The target is ribosome-binding factor A from Candidatus Berkelbacteria.

Target sequence: MSTRRVEKVSALLKRELSELIRNDLSEQFGLITIMDIDITPDFKDAKVYISIFNTEEEDKILKTLEGKTRAYQKVLGDKLRMKFTPHLTFKTDNYQEKVDRVDELLKEIDHGS

Starting minibinder sequence: MSKKEELTILLKILKEMIFLNYELRVANNIYMESGDADPELADRVDKGNKEFLDFIDWMYEELKKEVHKL

Predicted structure:
């Protein structure tokens, strides 16, 4: 399966899904930004990595997106003329995990003193 | 400067680099969604941000090794 085809579908899906989420959720939840979409080579599954600026609402936003998956898949399928739209899974970006790992090392330095 | 002091400074710098990388990735994704984005510029910035992230991950692993030698 061509890497270029996967990249083209990922970019198209990212553009269309970003518009859908912005129009649907931004008034309620503020800025939600798609950081990346990782599509399987068979196009059956897509992991959507998002950034949520209203972090106090993160769990609610993720549950809302999960509940809207089928609706988004239908709109995307119609818009992109896809026979089968990939199943969407939403995840947050892992930048906070990277910060936490550094903080753990800083604590190890203080602890060893 | 002691080794502990050096590692502390480098880890604090690494935290700032993680935050900066995240902010740059968010900004470029907003730019791409604006409708007026130059796709070649956005792609170049995206590649640069991914290389920066690779460097961040590498620096974390190297600093982790140094902390564990203390």

All structures and effects on binding described here were predicted computationally, and none was measured.

## Round 1: Y22V, M32E, L53F

In summary, Y22V, M32E and L53F were a predicted setback, so the starting design remained the reference. Binder Y22, on the first helix, had lain against target M35, S51, D93 and Y95 and hydrogen-bonded to S51; valine reached only Y95. Binder position 32 stayed marginal, and the new phenylalanine still met target K98. Losing the tyrosine's reach seems the likeliest cause, although it was not tested alone.

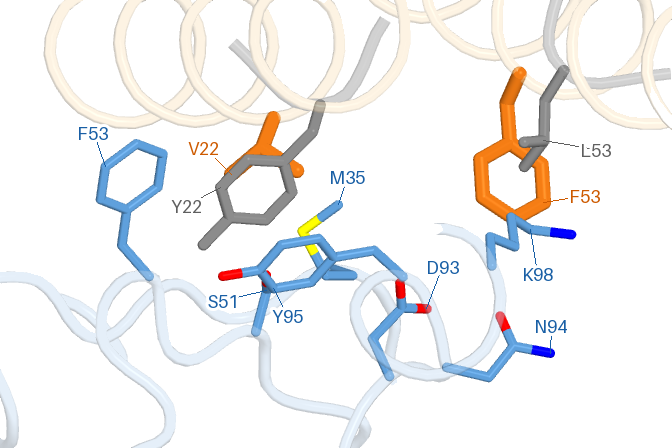
Y22V and L53F with target M35, S51, F53, D93, Y95 and K98, showing old side chains in gray, new ones in orange and target residues in blue. Dashes in these pictures mark polar contacts in a single prediction; the discussion ignores those that don't recur across predictions.

## Round 2: L11W, Y22L, Y60A

With L11W, Y22L and Y60A, predicted binding went down sharply. Binder W11 kept the leucine's contacts with target V102, L105 and L106 and added D103. Binder L22 met target M35, F53 and Y95 but gave up S51 and D93, while A60, on the second helix, was too short for target R101 and L105. Removing two aromatic side chains while enlarging a third residue may have spoiled the fit in several places.

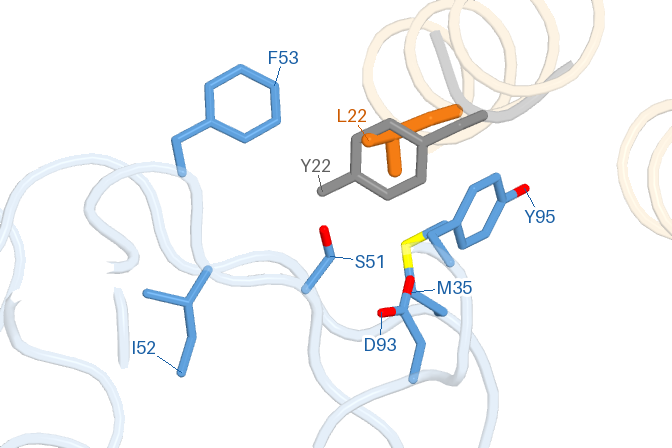
Y22L among target M35, S51, F53, D93 and Y95.

## Round 3: L11Y, I18R, L53V

For L11Y, I18R and L53V, modelled binding was lower. Binder Y11 gained a hydrogen bond to target D103 but left L105. Binder I18 had rested on target Y95, K98 and V99, whereas arginine kept only K98, bringing like charges together. Binder V53 scarcely reached that same lysine. Repulsion and thinner nonpolar packing could both have contributed.

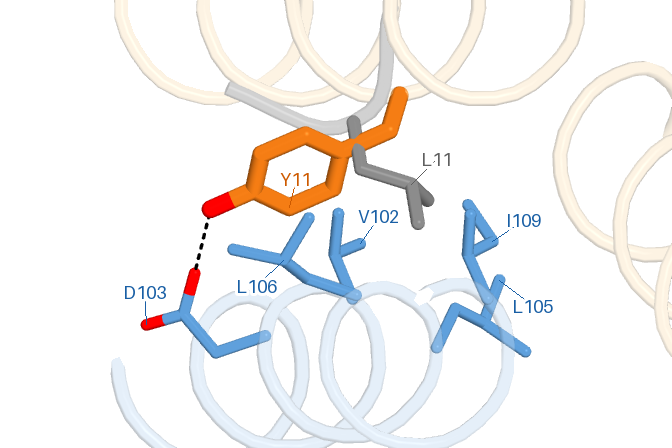
L11Y beside target V102, D103, L105 and L106.

## Round 4: K4E

When K4E was evaluated, it neither helped nor hurt predicted binding. The binder's glutamate stayed against target I109 but lost the lysine's hydrogen bonds to S113 and the G112 backbone. Those partners lie at the very end of the target chain, where flexibility may make such bonds worth little.

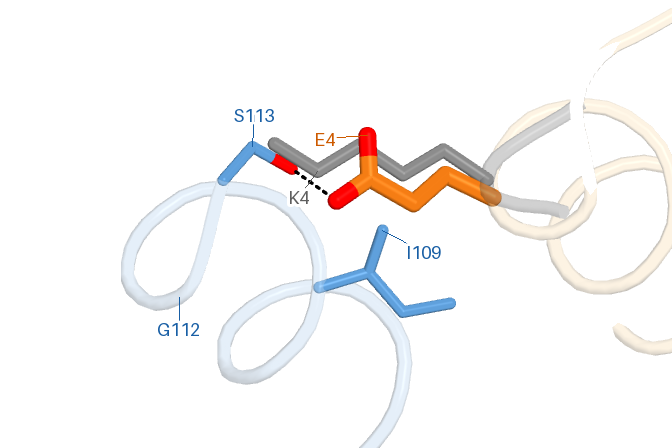
K4E near target I109, G112 and S113.

## Round 5: L7P

In the modelled complex, L7P was an affinity-neutral change. Leucine and proline alike only grazed target I109. Proline usually disturbs a helix, but this near the binder's N-terminus any distortion may have spared the main interface.

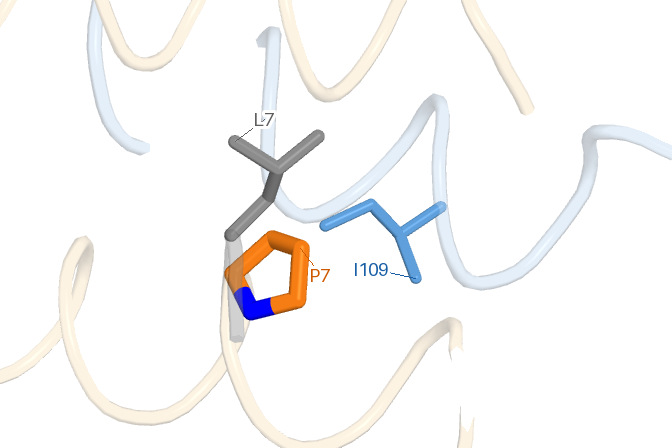
L7P next to target I109.

## Round 6: E33T

E33T amounted to a neutral change in predicted binding. Binder E33, late in the first helix, had made a hydrogen bond to target S18 and a salt bridge with R22, and threonine merely brushed both. Those polar bonds may have done little more than repay the cost of taking the glutamate out of water.

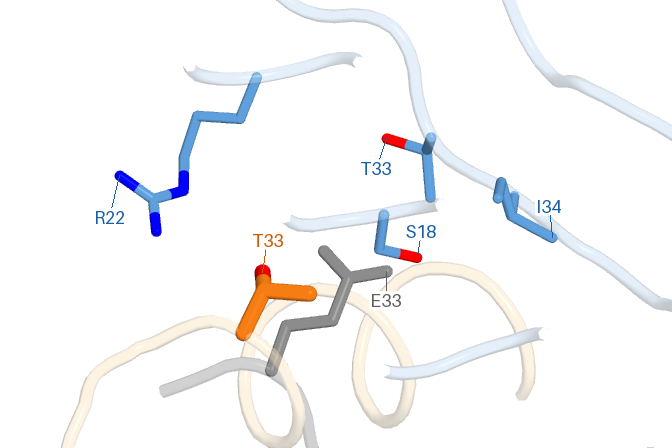
Binder E33T with target S18, R22, T33 and I34.

## Round 7: Y60M

With Y60M, computed binding stayed put. The binder's tyrosine had leaned on target R101 and L105, and methionine settled against K98 and V102 instead. Binder D57 also lost its salt bridge to target R101. Either the new packing compensated or the old contacts contributed little.

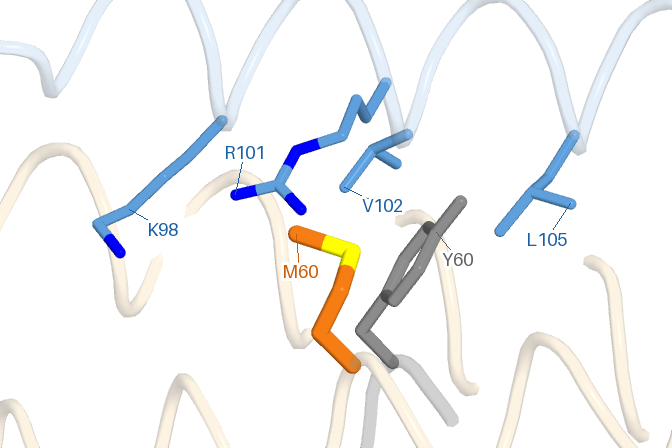
Y60M among target K98, R101, V102 and L105.

## Round 8: L11M, I18F, Y60R

For L11M, I18F and Y60R, predicted binding was steady. Binder M11 preserved the contacts with target V102, L105 and L106, as suits a flexible, nonpolar side chain of about leucine's size. Binder F18 held target Y95 and K98 and exchanged V99 for V102. Binder R60 touched target V102 but sat near the positive K98 and R101, an awkward arrangement that this combination tolerated.

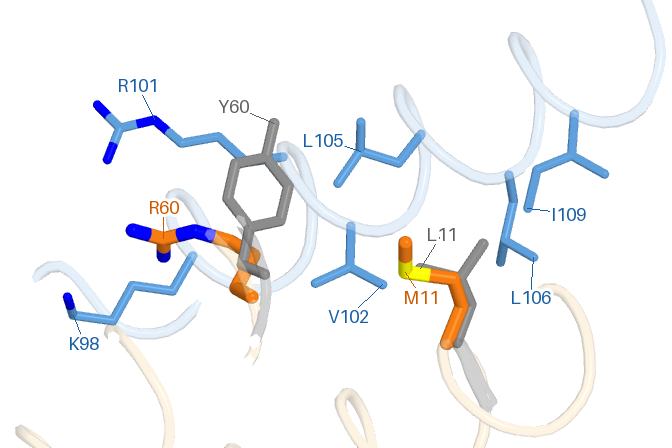
L11M and Y60R with target K98, R101, V102, L105 and L106.

## Round 9: V67M

On evaluation, V67M made no real difference to modelled binding. Near the end of the binder's second helix, methionine kept valine's contacts with target L105 and I109 and extended to E108. Binder H68 meanwhile lost its hydrogen bond to target E108, so gain and loss may have cancelled.

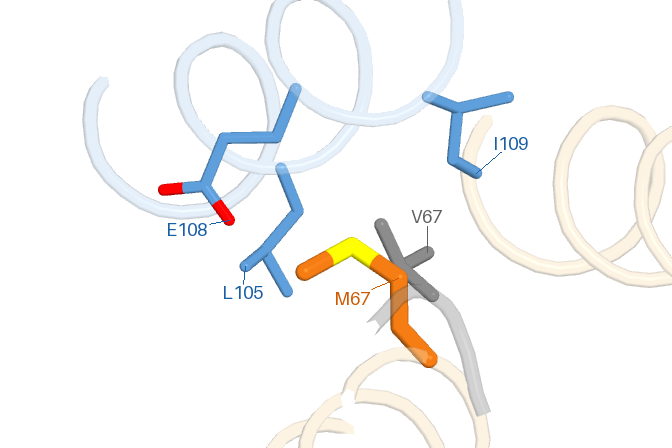
V67M beside target L105, E108 and I109.

## Round 10: K64N

For the binder in complex with the target, K64N was predicted to be affinity-neutral. Asparagine lay against target L105 as lysine had, suggesting that this contact did not need a positive charge. The bridge from binder D57 to target R101 again disappeared without evident cost.

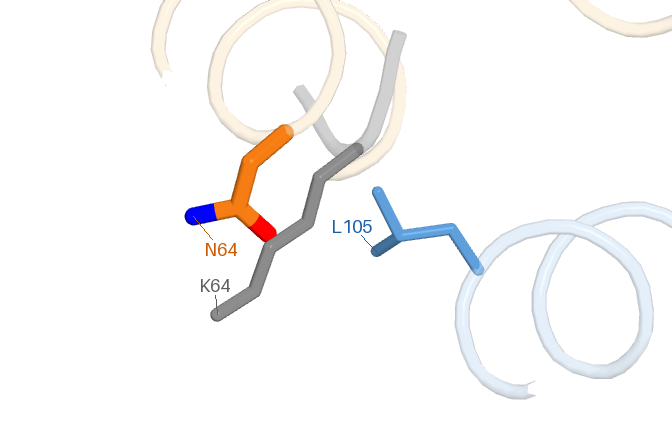
K64N next to target L105.

## Round 11: Y22W, Y60R, V67A

Taken together, Y22W, Y60R and V67A were a computed setback. Binder W22 still hydrogen-bonded to target S51 and touched Y95, but it gained F53 at the expense of M35 and D93. Binder R60 hardly engaged the target, and A67 kept target I109 while losing L105. Since Y60R had been tolerated in round 8, suspicion falls more on the other two mutations. Keeping the S51 bond was not enough to protect this variant.

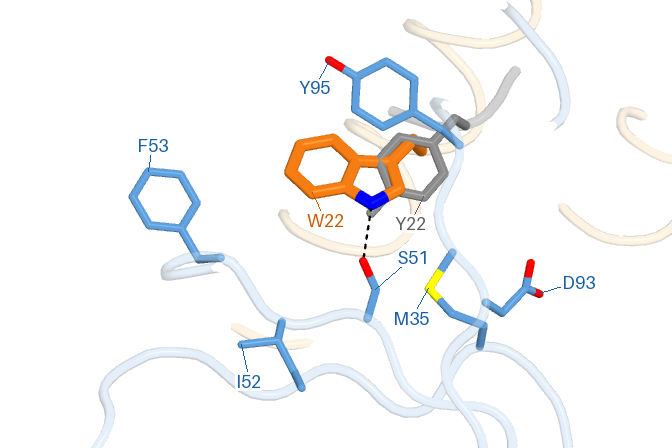
Y22W among target M35, S51, F53, D93 and Y95.

## Round 12: Y60D

With Y60D, predicted binding held level, and the starting design was still the reference. Aspartate replaced the tyrosine's packing on target R101 and L105 with a salt bridge to R101, while binder D57 lost its own bridge to that arginine. One acid in effect took over from another, and the ring again looked dispensable.

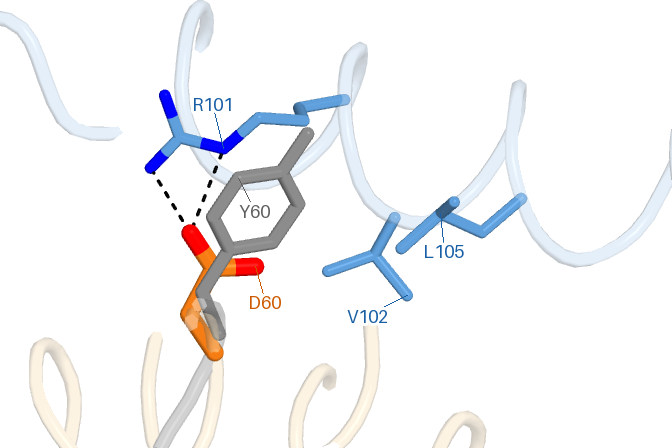
Y60D with target R101, V102 and L105.

## Round 13: E33V, P39Q, K64R

For E33V, P39Q and K64R, predicted binding was higher, and all three were carried into a new reference. Binder V33 gave up the glutamate's polar bonds to target S18 and R22 and nestled against R15 and S18. Binder Q39, on the second helix, just reached target R15, where proline had made no lasting contact. Binder R64 stayed on target L105. A better fit around target R15 is plausible, but no single mutation can be credited.

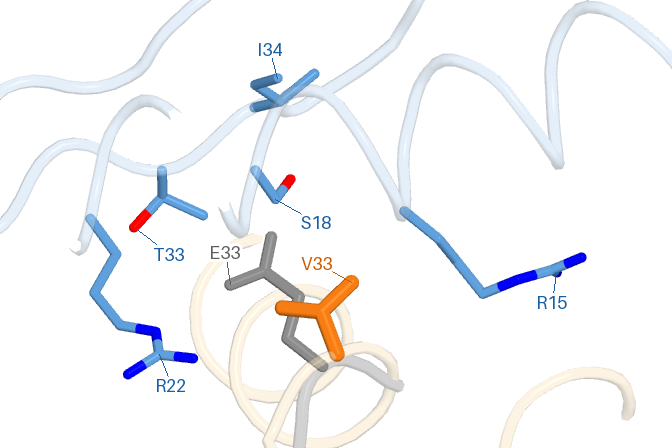
E33V near target R15, S18 and R22.

## Round 14: L11K, K15R, R25L

Evaluated together, L11K, K15R and R25L hurt predicted binding relative to the new reference. Binder K11 brought a charge to a nonpolar patch, keeping target V102 but losing L105 and L106. Binder R15 preserved the salt bridge to target D103. Binder L25 touched target M35 and Y95 but could not replace the arginine's bridge to D93. The mutations at 11 and 25 therefore look the more damaging.

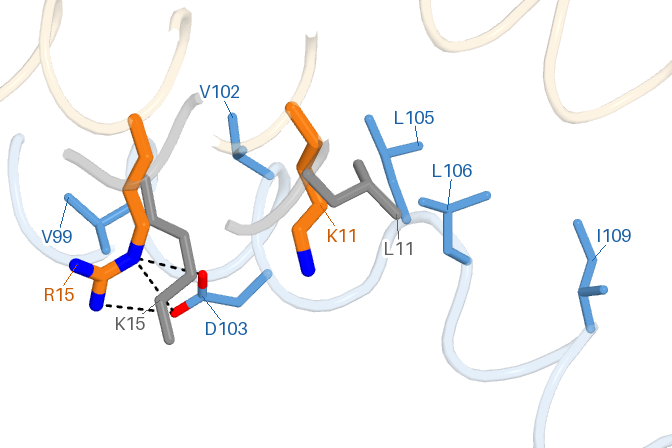
L11K and K15R with target V99, V102, D103, L105 and L106.

## Round 15: F19K, L53S, R64E

In the computed complex, the F19K, L53S and R64E variant was affinity-neutral, and it was not kept. Binder K19 only skimmed target Y95, as phenylalanine did in the reference. Binder S53 swapped packing against target K98 for a hydrogen bond, and E64 remained on target L105 despite the charge reversal. A level result for a combination can hide opposing effects.

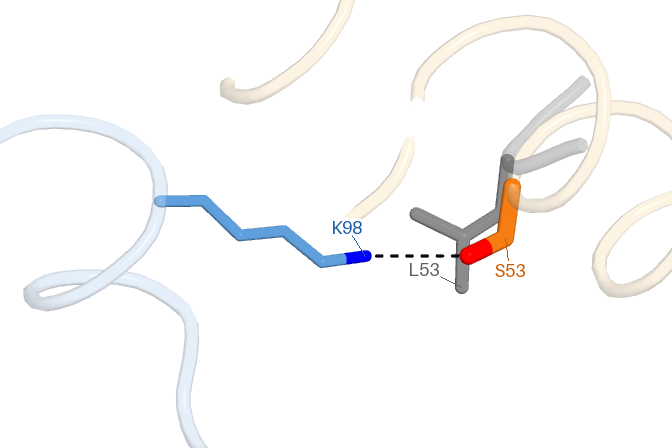
L53S beside target K98.

## Round 16: R25F

R25F came out as a setback for predicted binding. Phenylalanine retained the contact with target M35 but lost the salt bridge to D93. One helical turn away, binder Y22 also lost target M35, D93 and its hydrogen bond to S51, and new contacts from binder F19 and N21 did not make up the difference. The arginine may both supply a complementary charge and help seat the tyrosine.

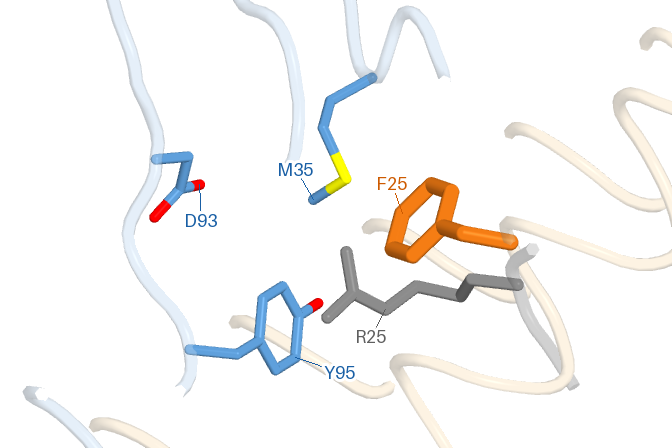
R25F among target M35, D93 and Y95.

## Round 17: F19K

With F19K alone, predicted binding went up, and the mutation joined the reference. Lysine now rested properly against target Y95, while binder K15 shifted its packing from target D103 to V99. A lysine's long, flexible chain can lie along an aromatic ring while leaving its charge solvated, which may suit this site. The same mutation brought no net gain in round 15, suggesting that L53S, R64E or both had offset it.

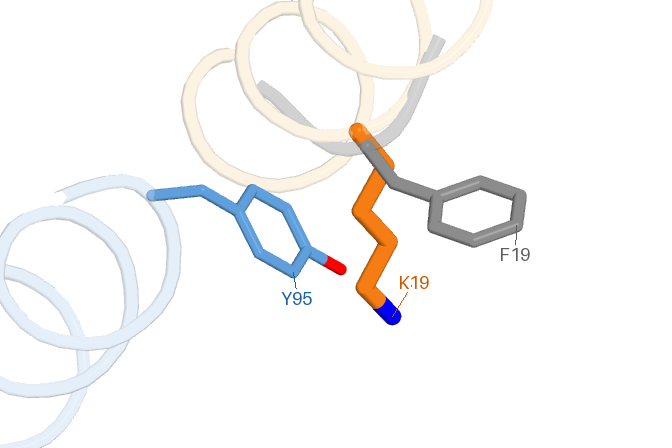
F19K next to target Y95.

## Round 18: L53W

For L53W, modelled binding was lower, and the reference stood. Tryptophan contacted target K98 just as leucine had, so the local contacts do not explain the result. Farther off, binder Y22 lost target D93 and binder Q39 lost a hydrogen bond to target R15, although other contacts formed. The bulky ring may have shifted how the helices sat.

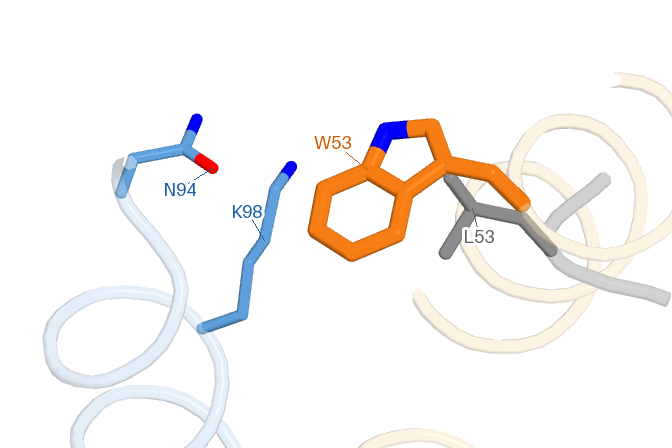
L53W with target N94 and K98.

## The final design

The best design was the reference from round 17, carrying F19K, E33V, P39Q and K64R. Its predicted binding was far better than that of the starting design, and its interface was modelled with confidence.

Final sequence: MSKKEELTILLKILKEMIKLNYELRVANNIYMVSGDADQELADRVDKGNKEFLDFIDWMYEELRKEVHKL

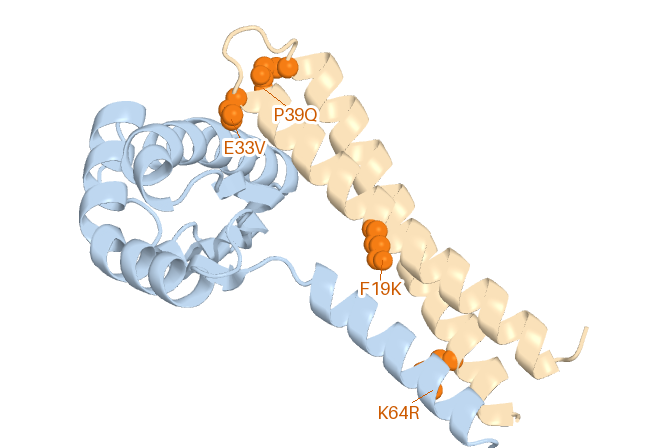
The whole final complex, with the target in pale blue, the binder in pale orange and side chains that differ from the start as orange spheres.

## What this target wants from a binder

The predictions favor a nonpolar face along the target helix from Y95 to I109, supplied by binder L11, L14, I18 and V67. Leucine or methionine suited position 11, and isoleucine or phenylalanine suited 18. Alongside these, binder K15 paired with target D103, and lysine at binder position 19, against target Y95, was the only mutation to improve the prediction by itself.

At target M35, S51 and D93, the models favor binder Y22 together with R25. Every variant replacing either fared worse, although only R25 was changed alone. Near target R15 and S18 they favor binder V33 and Q39, with the caveat that these arrived together with R64.

Binder positions 4, 7, 60, 64 and 67 each accepted single substitutions with little predicted effect. The things to avoid are phenylalanine at 25 and tryptophan at 53 and, on the weaker evidence of combined mutations, a large ring at 11, a positive charge at 11 or 18, and loss of the tyrosine at 22.